Student: A glutamate sits amid the exposed strands of this site, in a SWIM zinc finger family protein from an unclassified Endozoicomonas. How does the minibinder meet it?

The target is: MHSLNPDLIDLFRAKTAQRGVDYFRRNKVISLELDDETGILSGQVKGSEGRVYLVDIELNPYPDDPAEDAVSGTCTCPIQFNCKHVCALMLRAEKHFGRGSN

The starting binder is: GLNNHIVRVVLKKGSSERVKRIVKDVVREVLRDVKITSPMWIAVFGGPPVISVAVLLKDEDAERYRERLERRLRELGIDASVSIKRMINL

In silico complex, binder last:
Amino acid sequence: MHSLNPDLIDLFRAKTAQRGVDYFRRNKVISLELDDETGILSGQVKGSEGRVYLVDIELNPYPDDPAEDAVSGTCTCPIQFNCKHVCALMLRAEKHFGRGSN
Amino acid sequence: GLNNHIVRVVLKKGSSERVKRIVKDVVREVLRDVKITSPMWIAVFGGPPVISVAVLLKDEDAERYRERLERRLRELGIDASVSIKRMINL
Repeated sequence: MHSLNPDLIDLFRAKTAQRGVDYFRRNKVISLELDDETGILSGQVKGSEGRVYLVDIELNPYPDDPAEDAVSGTCTCPIQFNCKHVCALMLRAEKHFGRGSN
Repeated sequence: GLNNHIVRVVLKKGSSERVKRIVKDVVREVLRDVKITSPMWIAVFGGPPVISVAVLLKDEDAERYRERLERRLRELGIDASVSIKRMINL
């Protein structure tokens, strides 16, 4: 049983979040890199048929507005924006970097 | 050994489509002998556009390619920030 941060899940539409959680739990996120200078989180996410998508997320794109619209993620998949792969990367990054943070 | 790296070229906000195309072409040229492990993408956020691509590099080669890419862009008069960083394998 894995406890997921509901604040991250709530940034996405329910169906997108459901699919993103599934991808996270199935270990579809295979790489990540956080650039602290730019605030850009990047990662590779496995898709169908052996495809690998590159995801880029700007963390805190609107520092004066911490609302749910703060997610700004792009993906090389056909959806391109705030897709399940973006959600999966955010969840995996929180697991990796969020340990020991408030 | 070869590790995944993320190549990021950060452009000025408002960069033209022509500039973005030139930068993509420069990245392809500089990295022509390097295995590319993702499509090349232009991420457009609330800030400056970022051209990104994942590649397989030896760690010791990353700075050489970064400098080469930065130099080629500077020669073309393109104001951009270039980074190549090793990705964490999961």

Tutor: That is target Glu33, which, like nearby Asp35, forms a salt bridge with binder Arg8. The binder's strands and loops cover the target's sheet, and its tail pairs with the strand carrying target Ile30 and Leu32. All structures and binding effects here are computed, so they are plausible estimates rather than measurements.

Student: What happens with Phe45→Tyr in a binder loop and Leu90→Arg at its tail?

Tutor: Predicted binding is far weaker, so the starting design remains the current lead. Phe45 lies against target Asp56, Ile57, Glu58 and Ser72, and Leu90 against target Val29 through Leu32 and Arg92. The variant has no reliable pose. Repulsion from Arg92 is plausible, but either replacement could be responsible.

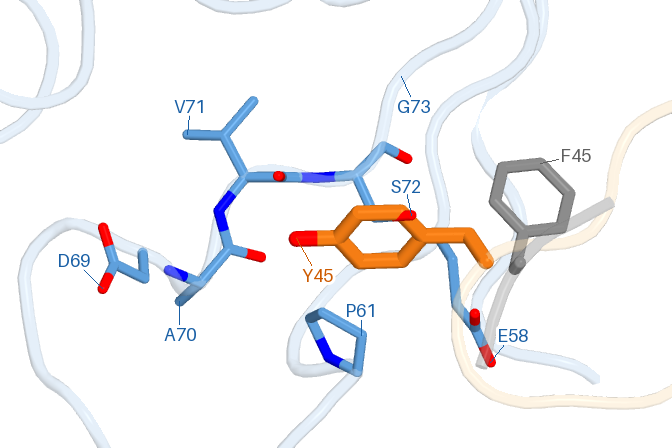
Phe45→Tyr laid onto the earlier pose, with the old side chain gray, the new one orange, and target residues including Glu58 and Ser72 blue. Throughout, dashed lines are the polar contacts of just the one model drawn; the description keeps to bonds found in a majority of the models.

Student: And Lys85→Arg in the fourth strand, with Leu90→Val?

Tutor: Predicted binding is essentially unchanged, and neither is kept. Valine preserves leucine's contacts. Arg85 adds a salt bridge to target Glu33, but binder Arg8 loses its bridge to target Asp35, so the changes may cancel.

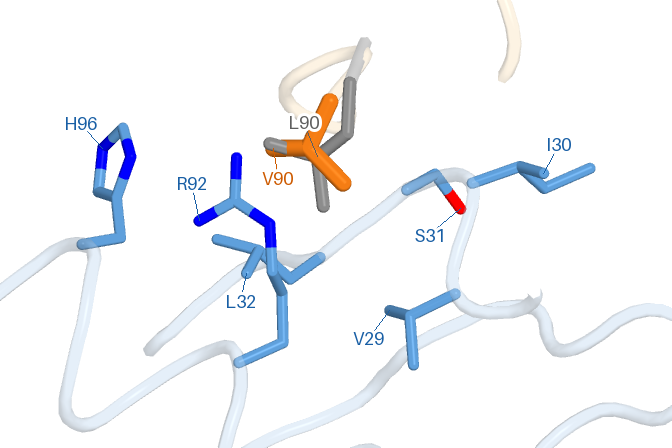
Leu90→Val beside target Val29, Ile30, Leu32 and Arg92.

Student: What about Arg8→His in the first strand, with Leu90→Gln?

Tutor: This ranks far worse and cannot be placed with confidence. Histidine, shorter and mostly neutral, probably cannot reproduce arginine's salt bridges, while glutamine brings a polar group to leucine's packing site.

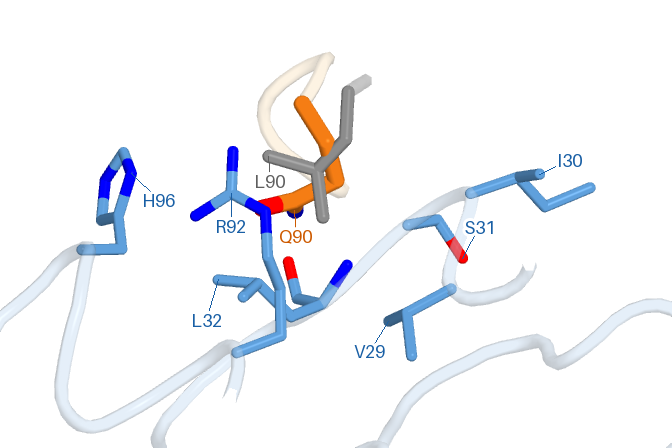
Leu90→Gln overlaid on the earlier pose, near target Ile30, Leu32 and Arg92.

Student: How do Ile42→Val in the second strand and Asn89→Gln in the tail fare?

Tutor: Predicted binding is improved, and this becomes the current lead. Asn89 only grazes target Ile30, whereas the longer glutamine hydrogen-bonds to its backbone. Neither residue at binder position 42 makes steady target contact, so the new bond is the likelier explanation, though it is not isolated.

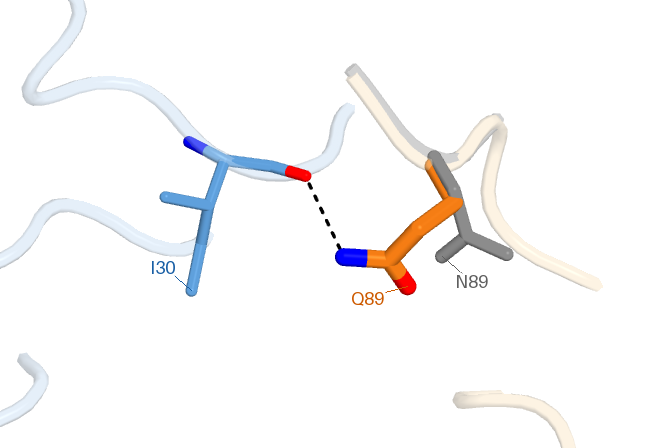
Asn89→Gln next to target Ile30.

Student: What of Asn4→Leu and Ile6→Leu, both in the first strand?

Tutor: Computed binding goes down sharply. Leu4 rests on target Gln44, which asparagine hardly reaches, but Leu6 loses isoleucine's contact with target Leu54. The pose shifts, and hydrogen bonds from binder Arg8 to the target's Glu33 backbone and from binder Thr37 to target Gln44 disappear. Shape may matter here as much as hydrophobicity.

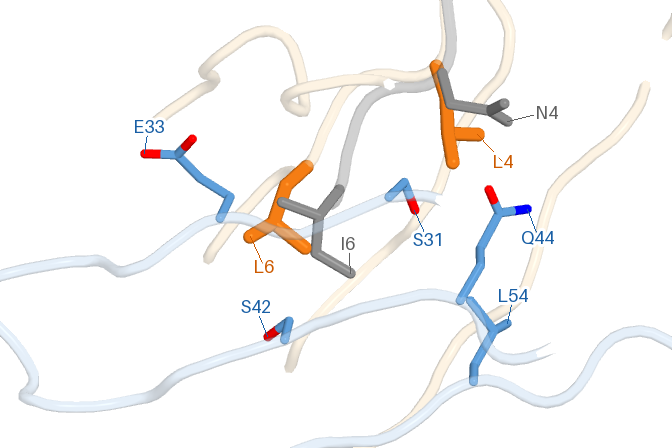
Ile6→Leu and Asn4→Leu with target Glu33, Ser42, Gln44 and Leu54.

Student: And Ile6→Asn, with Arg86→Lys in the fourth strand?

Tutor: It scores far below the current lead. Ile6's packing against target Glu33, Ser42 and Leu54 gives way to a hydrogen bond with Ser42, and binder Arg8 again loses its bond to the Glu33 backbone. Position 86 stays peripheral, which suggests that the lost packing is the main cost.

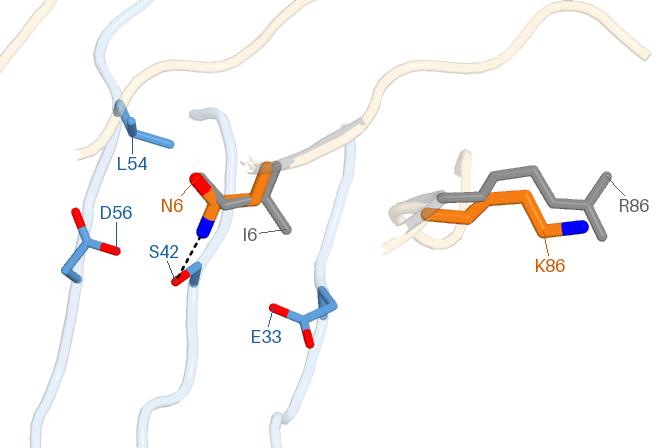
Ile6→Asn and Arg86→Lys near target Glu33, Ser42 and Leu54.

Student: What do the loop replacements Thr37→Val and Ser38→Ala do?

Tutor: Predicted binding is reduced. Thr37's hydrogen bonds to target Gln44 vanish, and Ala38 scarcely reaches target Leu54, where serine packs. Both replacements remove a hydroxyl, apparently with nothing gained in return.

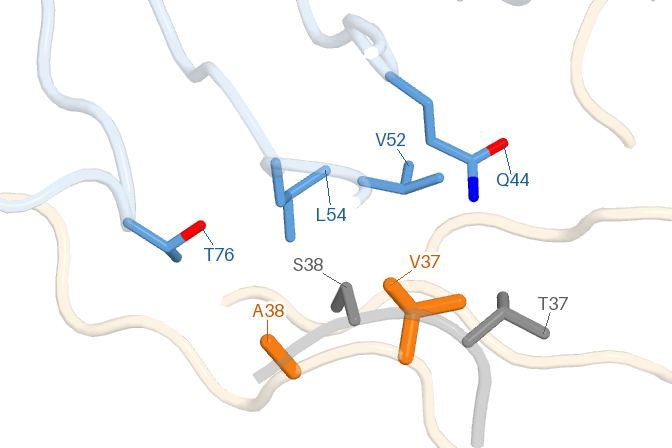
Thr37→Val and Ser38→Ala facing target Gln44, Val52 and Leu54.

Student: How about Arg8→Asn with Arg86→Val?

Tutor: The variant ranks far worse, with no dependable pose. Arg86 hardly meets the target, so I suspect the loss of Arg8's reach and charge, although both replacements remove positive charge near an acidic surface.

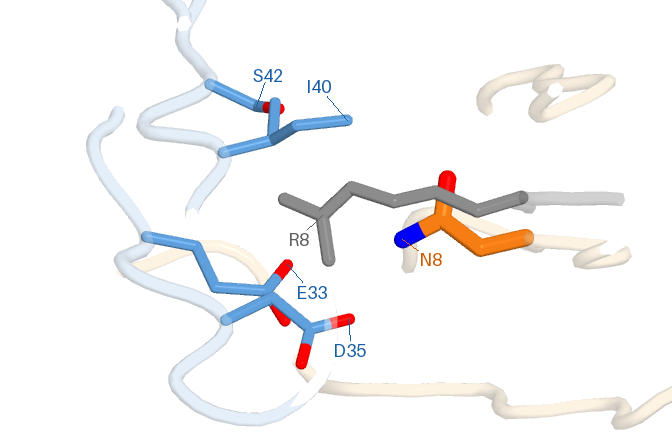
Arg8→Asn with target Glu33, Asp35, Ile40 and Ser42.

Student: Suppose Arg8→Asn comes with Trp41→Tyr, in the second strand?

Tutor: Predicted binding is weaker than the current lead's. Asn8 loses the salt bridges. Where tryptophan rests on target Thr74 and Thr76, tyrosine packs more widely and hydrogen-bonds to target Asp56 and Thr74, perhaps compensating in part.

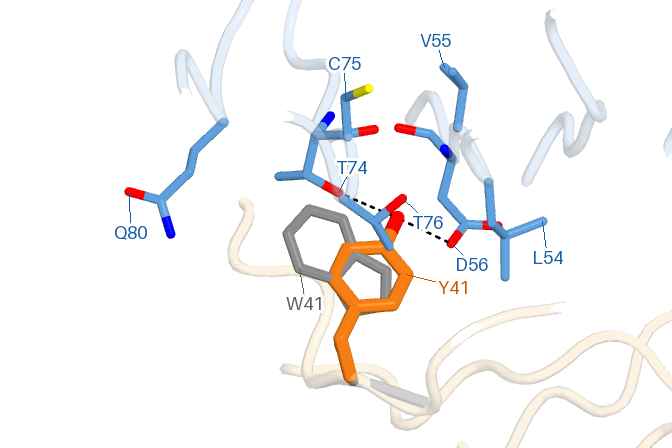
Trp41→Tyr among target Leu54, Asp56, Thr74 and Thr76.

Student: And Ala43→Leu in that strand, with Ile88→Val in the tail?

Tutor: It scores about level, so the current lead stays. Leu43 adds contact with target Ile40, while Val88 holds target Leu32 but loses His96 and Phe97 on the target's helix. Binder Thr37 also loses its bonds to target Gln44. Gains and losses may balance.

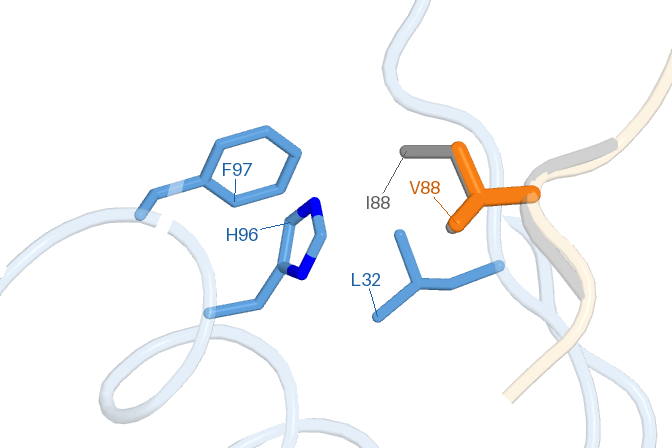
Ile88→Val beside target Leu32, His96 and Phe97.

Student: What comes of Ile6→Arg and Ile88→Asp?

Tutor: Computed binding goes down steeply, and no trustworthy pose emerges. Both isoleucines cover nonpolar target side chains, including Leu54 and Phe97 respectively, where burying a charge is presumably costly.

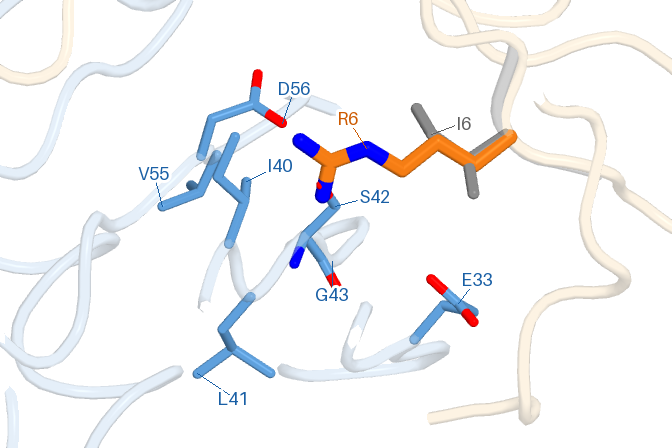
Ile6→Arg superimposed on the earlier pose, near target Glu33, Ser42 and Asp56.

Student: And Trp41→Glu, with Ala54→Lys in the binder's third strand?

Tutor: Predicted binding is much weaker, and the placement is again uncertain. Glutamate may be repelled by target Asp56, and lysine may crowd target Gln44, against which the small alanine fits.

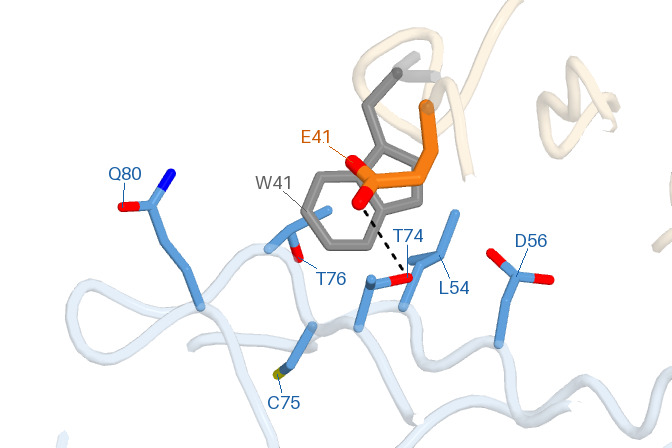
Trp41→Glu near target Asp56, Thr74 and Thr76.

Student: How does Phe45→Tyr do alongside Gln89→Glu?

Tutor: It ranks worse. Tyr45 gains a hydrogen bond to the backbone of target Asp56 but stops packing against Asp56 and Ile57. Glu89 loses the bond to target Ile30, plausibly because a carboxylate cannot donate to a backbone carbonyl as an amide can.

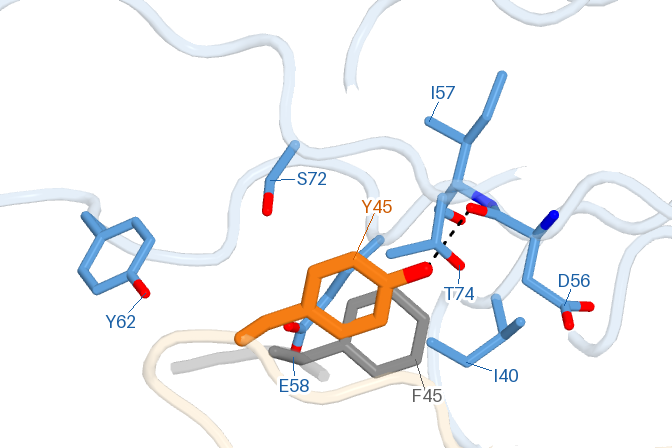
Phe45→Tyr with target Ile40, Asp56, Glu58 and Ser72.

Student: What about Trp41→Ser, with Val53→Ile in the third strand?

Tutor: Predicted binding is much stronger, making this the current lead. Ser41 only brushes target Thr74 and Thr76, where tryptophan packs, and binder Ala43 now settles against Thr74. Ile53, like valine, hardly meets target Leu54. These contacts do not explain so large a gain; less bulk or better internal packing might help the binder seat.

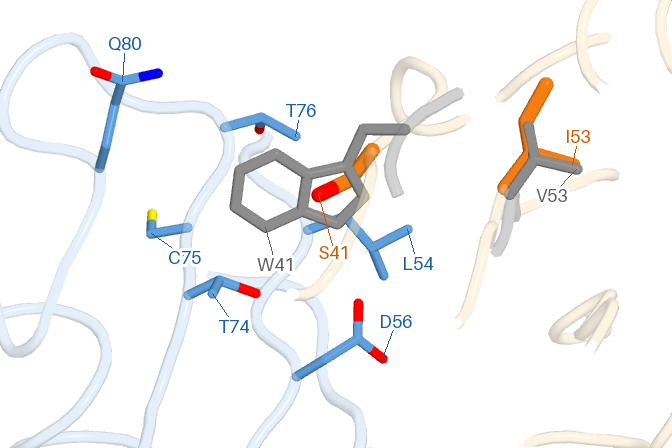
Trp41→Ser and Val53→Ile near target Leu54, Asp56, Thr74 and Thr76.

Student: And Ile88→Asn with Leu90→Tyr?

Tutor: That scores below the current lead. The backbone pairing survives, and new hydrogen bonds reach target Leu32 and His96. However, Asn88 loses target Phe97, Tyr90 loses target Val29, and binder Gln89 no longer bonds to target Ile30. The added bonds seem a poor trade.

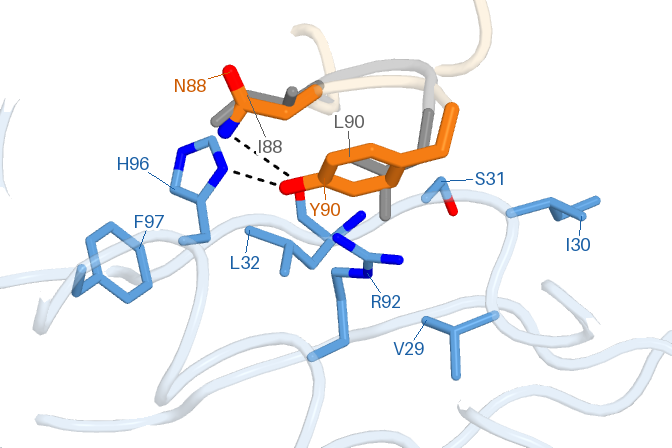
Leu90→Tyr and Ile88→Asn beside target Val29, Leu32, His96 and Phe97.

Student: What happens with Ile6→Val and Phe45→Leu?

Tutor: Predicted binding is about unchanged, and neither is carried forward. Val6 loses target Ser42 and Leu54, and Leu45 loses target Ile40, Asp56 and Ile57. New backbone hydrogen bonds from binder Gly46 and Gly47 to target Glu58 may make up the difference.

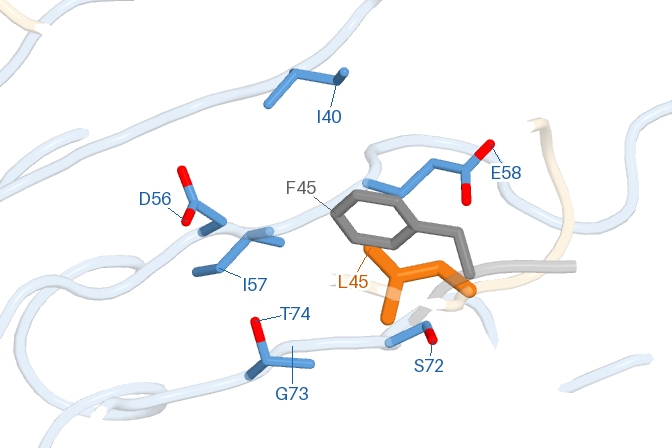
Phe45→Leu with target Ile40, Glu58, Ser72 and Gly73.

Student: How about Arg8→Tyr and Gln89→Ala?

Tutor: The pair ranks far worse. Tyr8 still hydrogen-bonds to target Ser42 but cannot form the salt bridges, and Ala89 loses the bond to target Ile30. A new bridge from binder Lys85 to target Asp35 apparently cannot compensate.

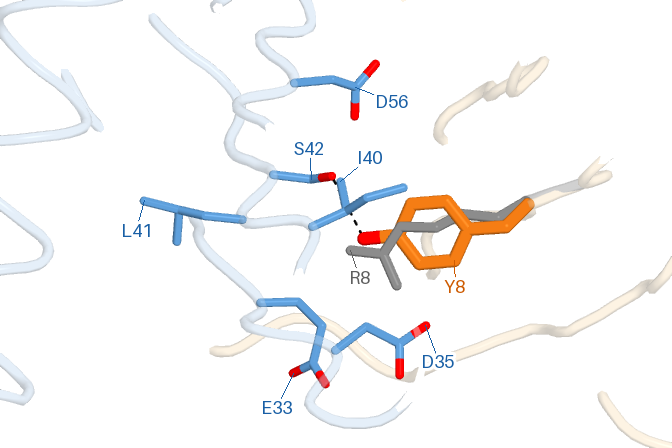
Arg8→Tyr facing target Glu33, Asp35 and Ser42.

Student: And Ser38→Arg with Phe45→Leu?

Tutor: Predicted binding is greatly reduced. Arg38 trades serine's hydrogen bond to target Gln44 and contact with Leu54 for packing on target Gln44 and Val52 and a bond to the latter's backbone. Leu45 retains only target Ser72. Since Phe45→Leu is tolerated alongside Ile6→Val, the bulky arginine is the likelier cause.

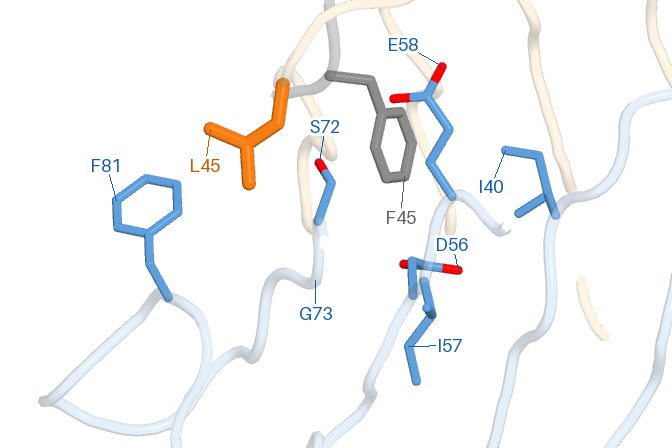
Phe45→Leu near target Asp56, Glu58, Ser72 and Phe81.

Student: Which design comes out best overall?

Tutor: The one carrying Trp41→Ser, Ile42→Val, Val53→Ile and Asn89→Gln ranks far better than the start, with a confidently predicted interface.

Its sequence is: GLNNHIVRVVLKKGSSERVKRIVKDVVREVLRDVKITSPMSVAVFGGPPVISIAVLLKDEDAERYRERLERRLRELGIDASVSIKRMIQL

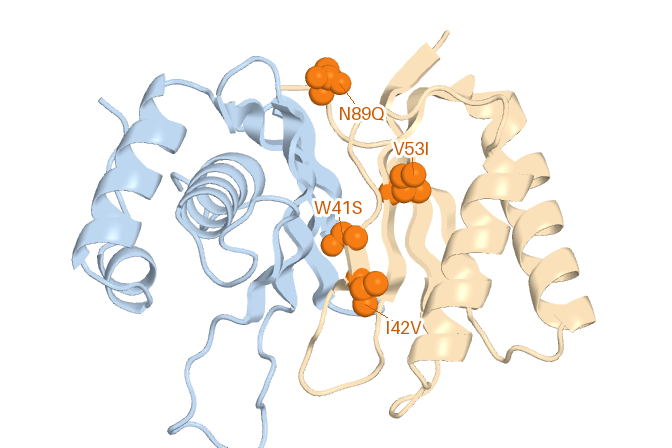
The final complex, with the target pale blue, the binder pale orange, and side chains that differ from the start as orange spheres.

Student: So what does this target want from a binder?

Tutor: The predictions favor arginine at binder position 8, reaching target Glu33 and Asp35, beside a beta-branched hydrophobic residue at 6. In the tail, they favor backbone pairing with target Ile30 and Leu32, aliphatic side chains at binder positions 88 and 90, and glutamine at 89 to reach the target's backbone. Small hydroxyl-bearing residues at binder 37 and 38 suit target Gln44. Phenylalanine at 45 packs broadly, and serine at 41 is favored together with isoleucine at 53.

Variants that remove Arg8, put charges at the binder's packing positions or exchange nonpolar contacts for hydrogen bonds generally rank worse. Because the replacements come in pairs, each single-position preference remains an inference.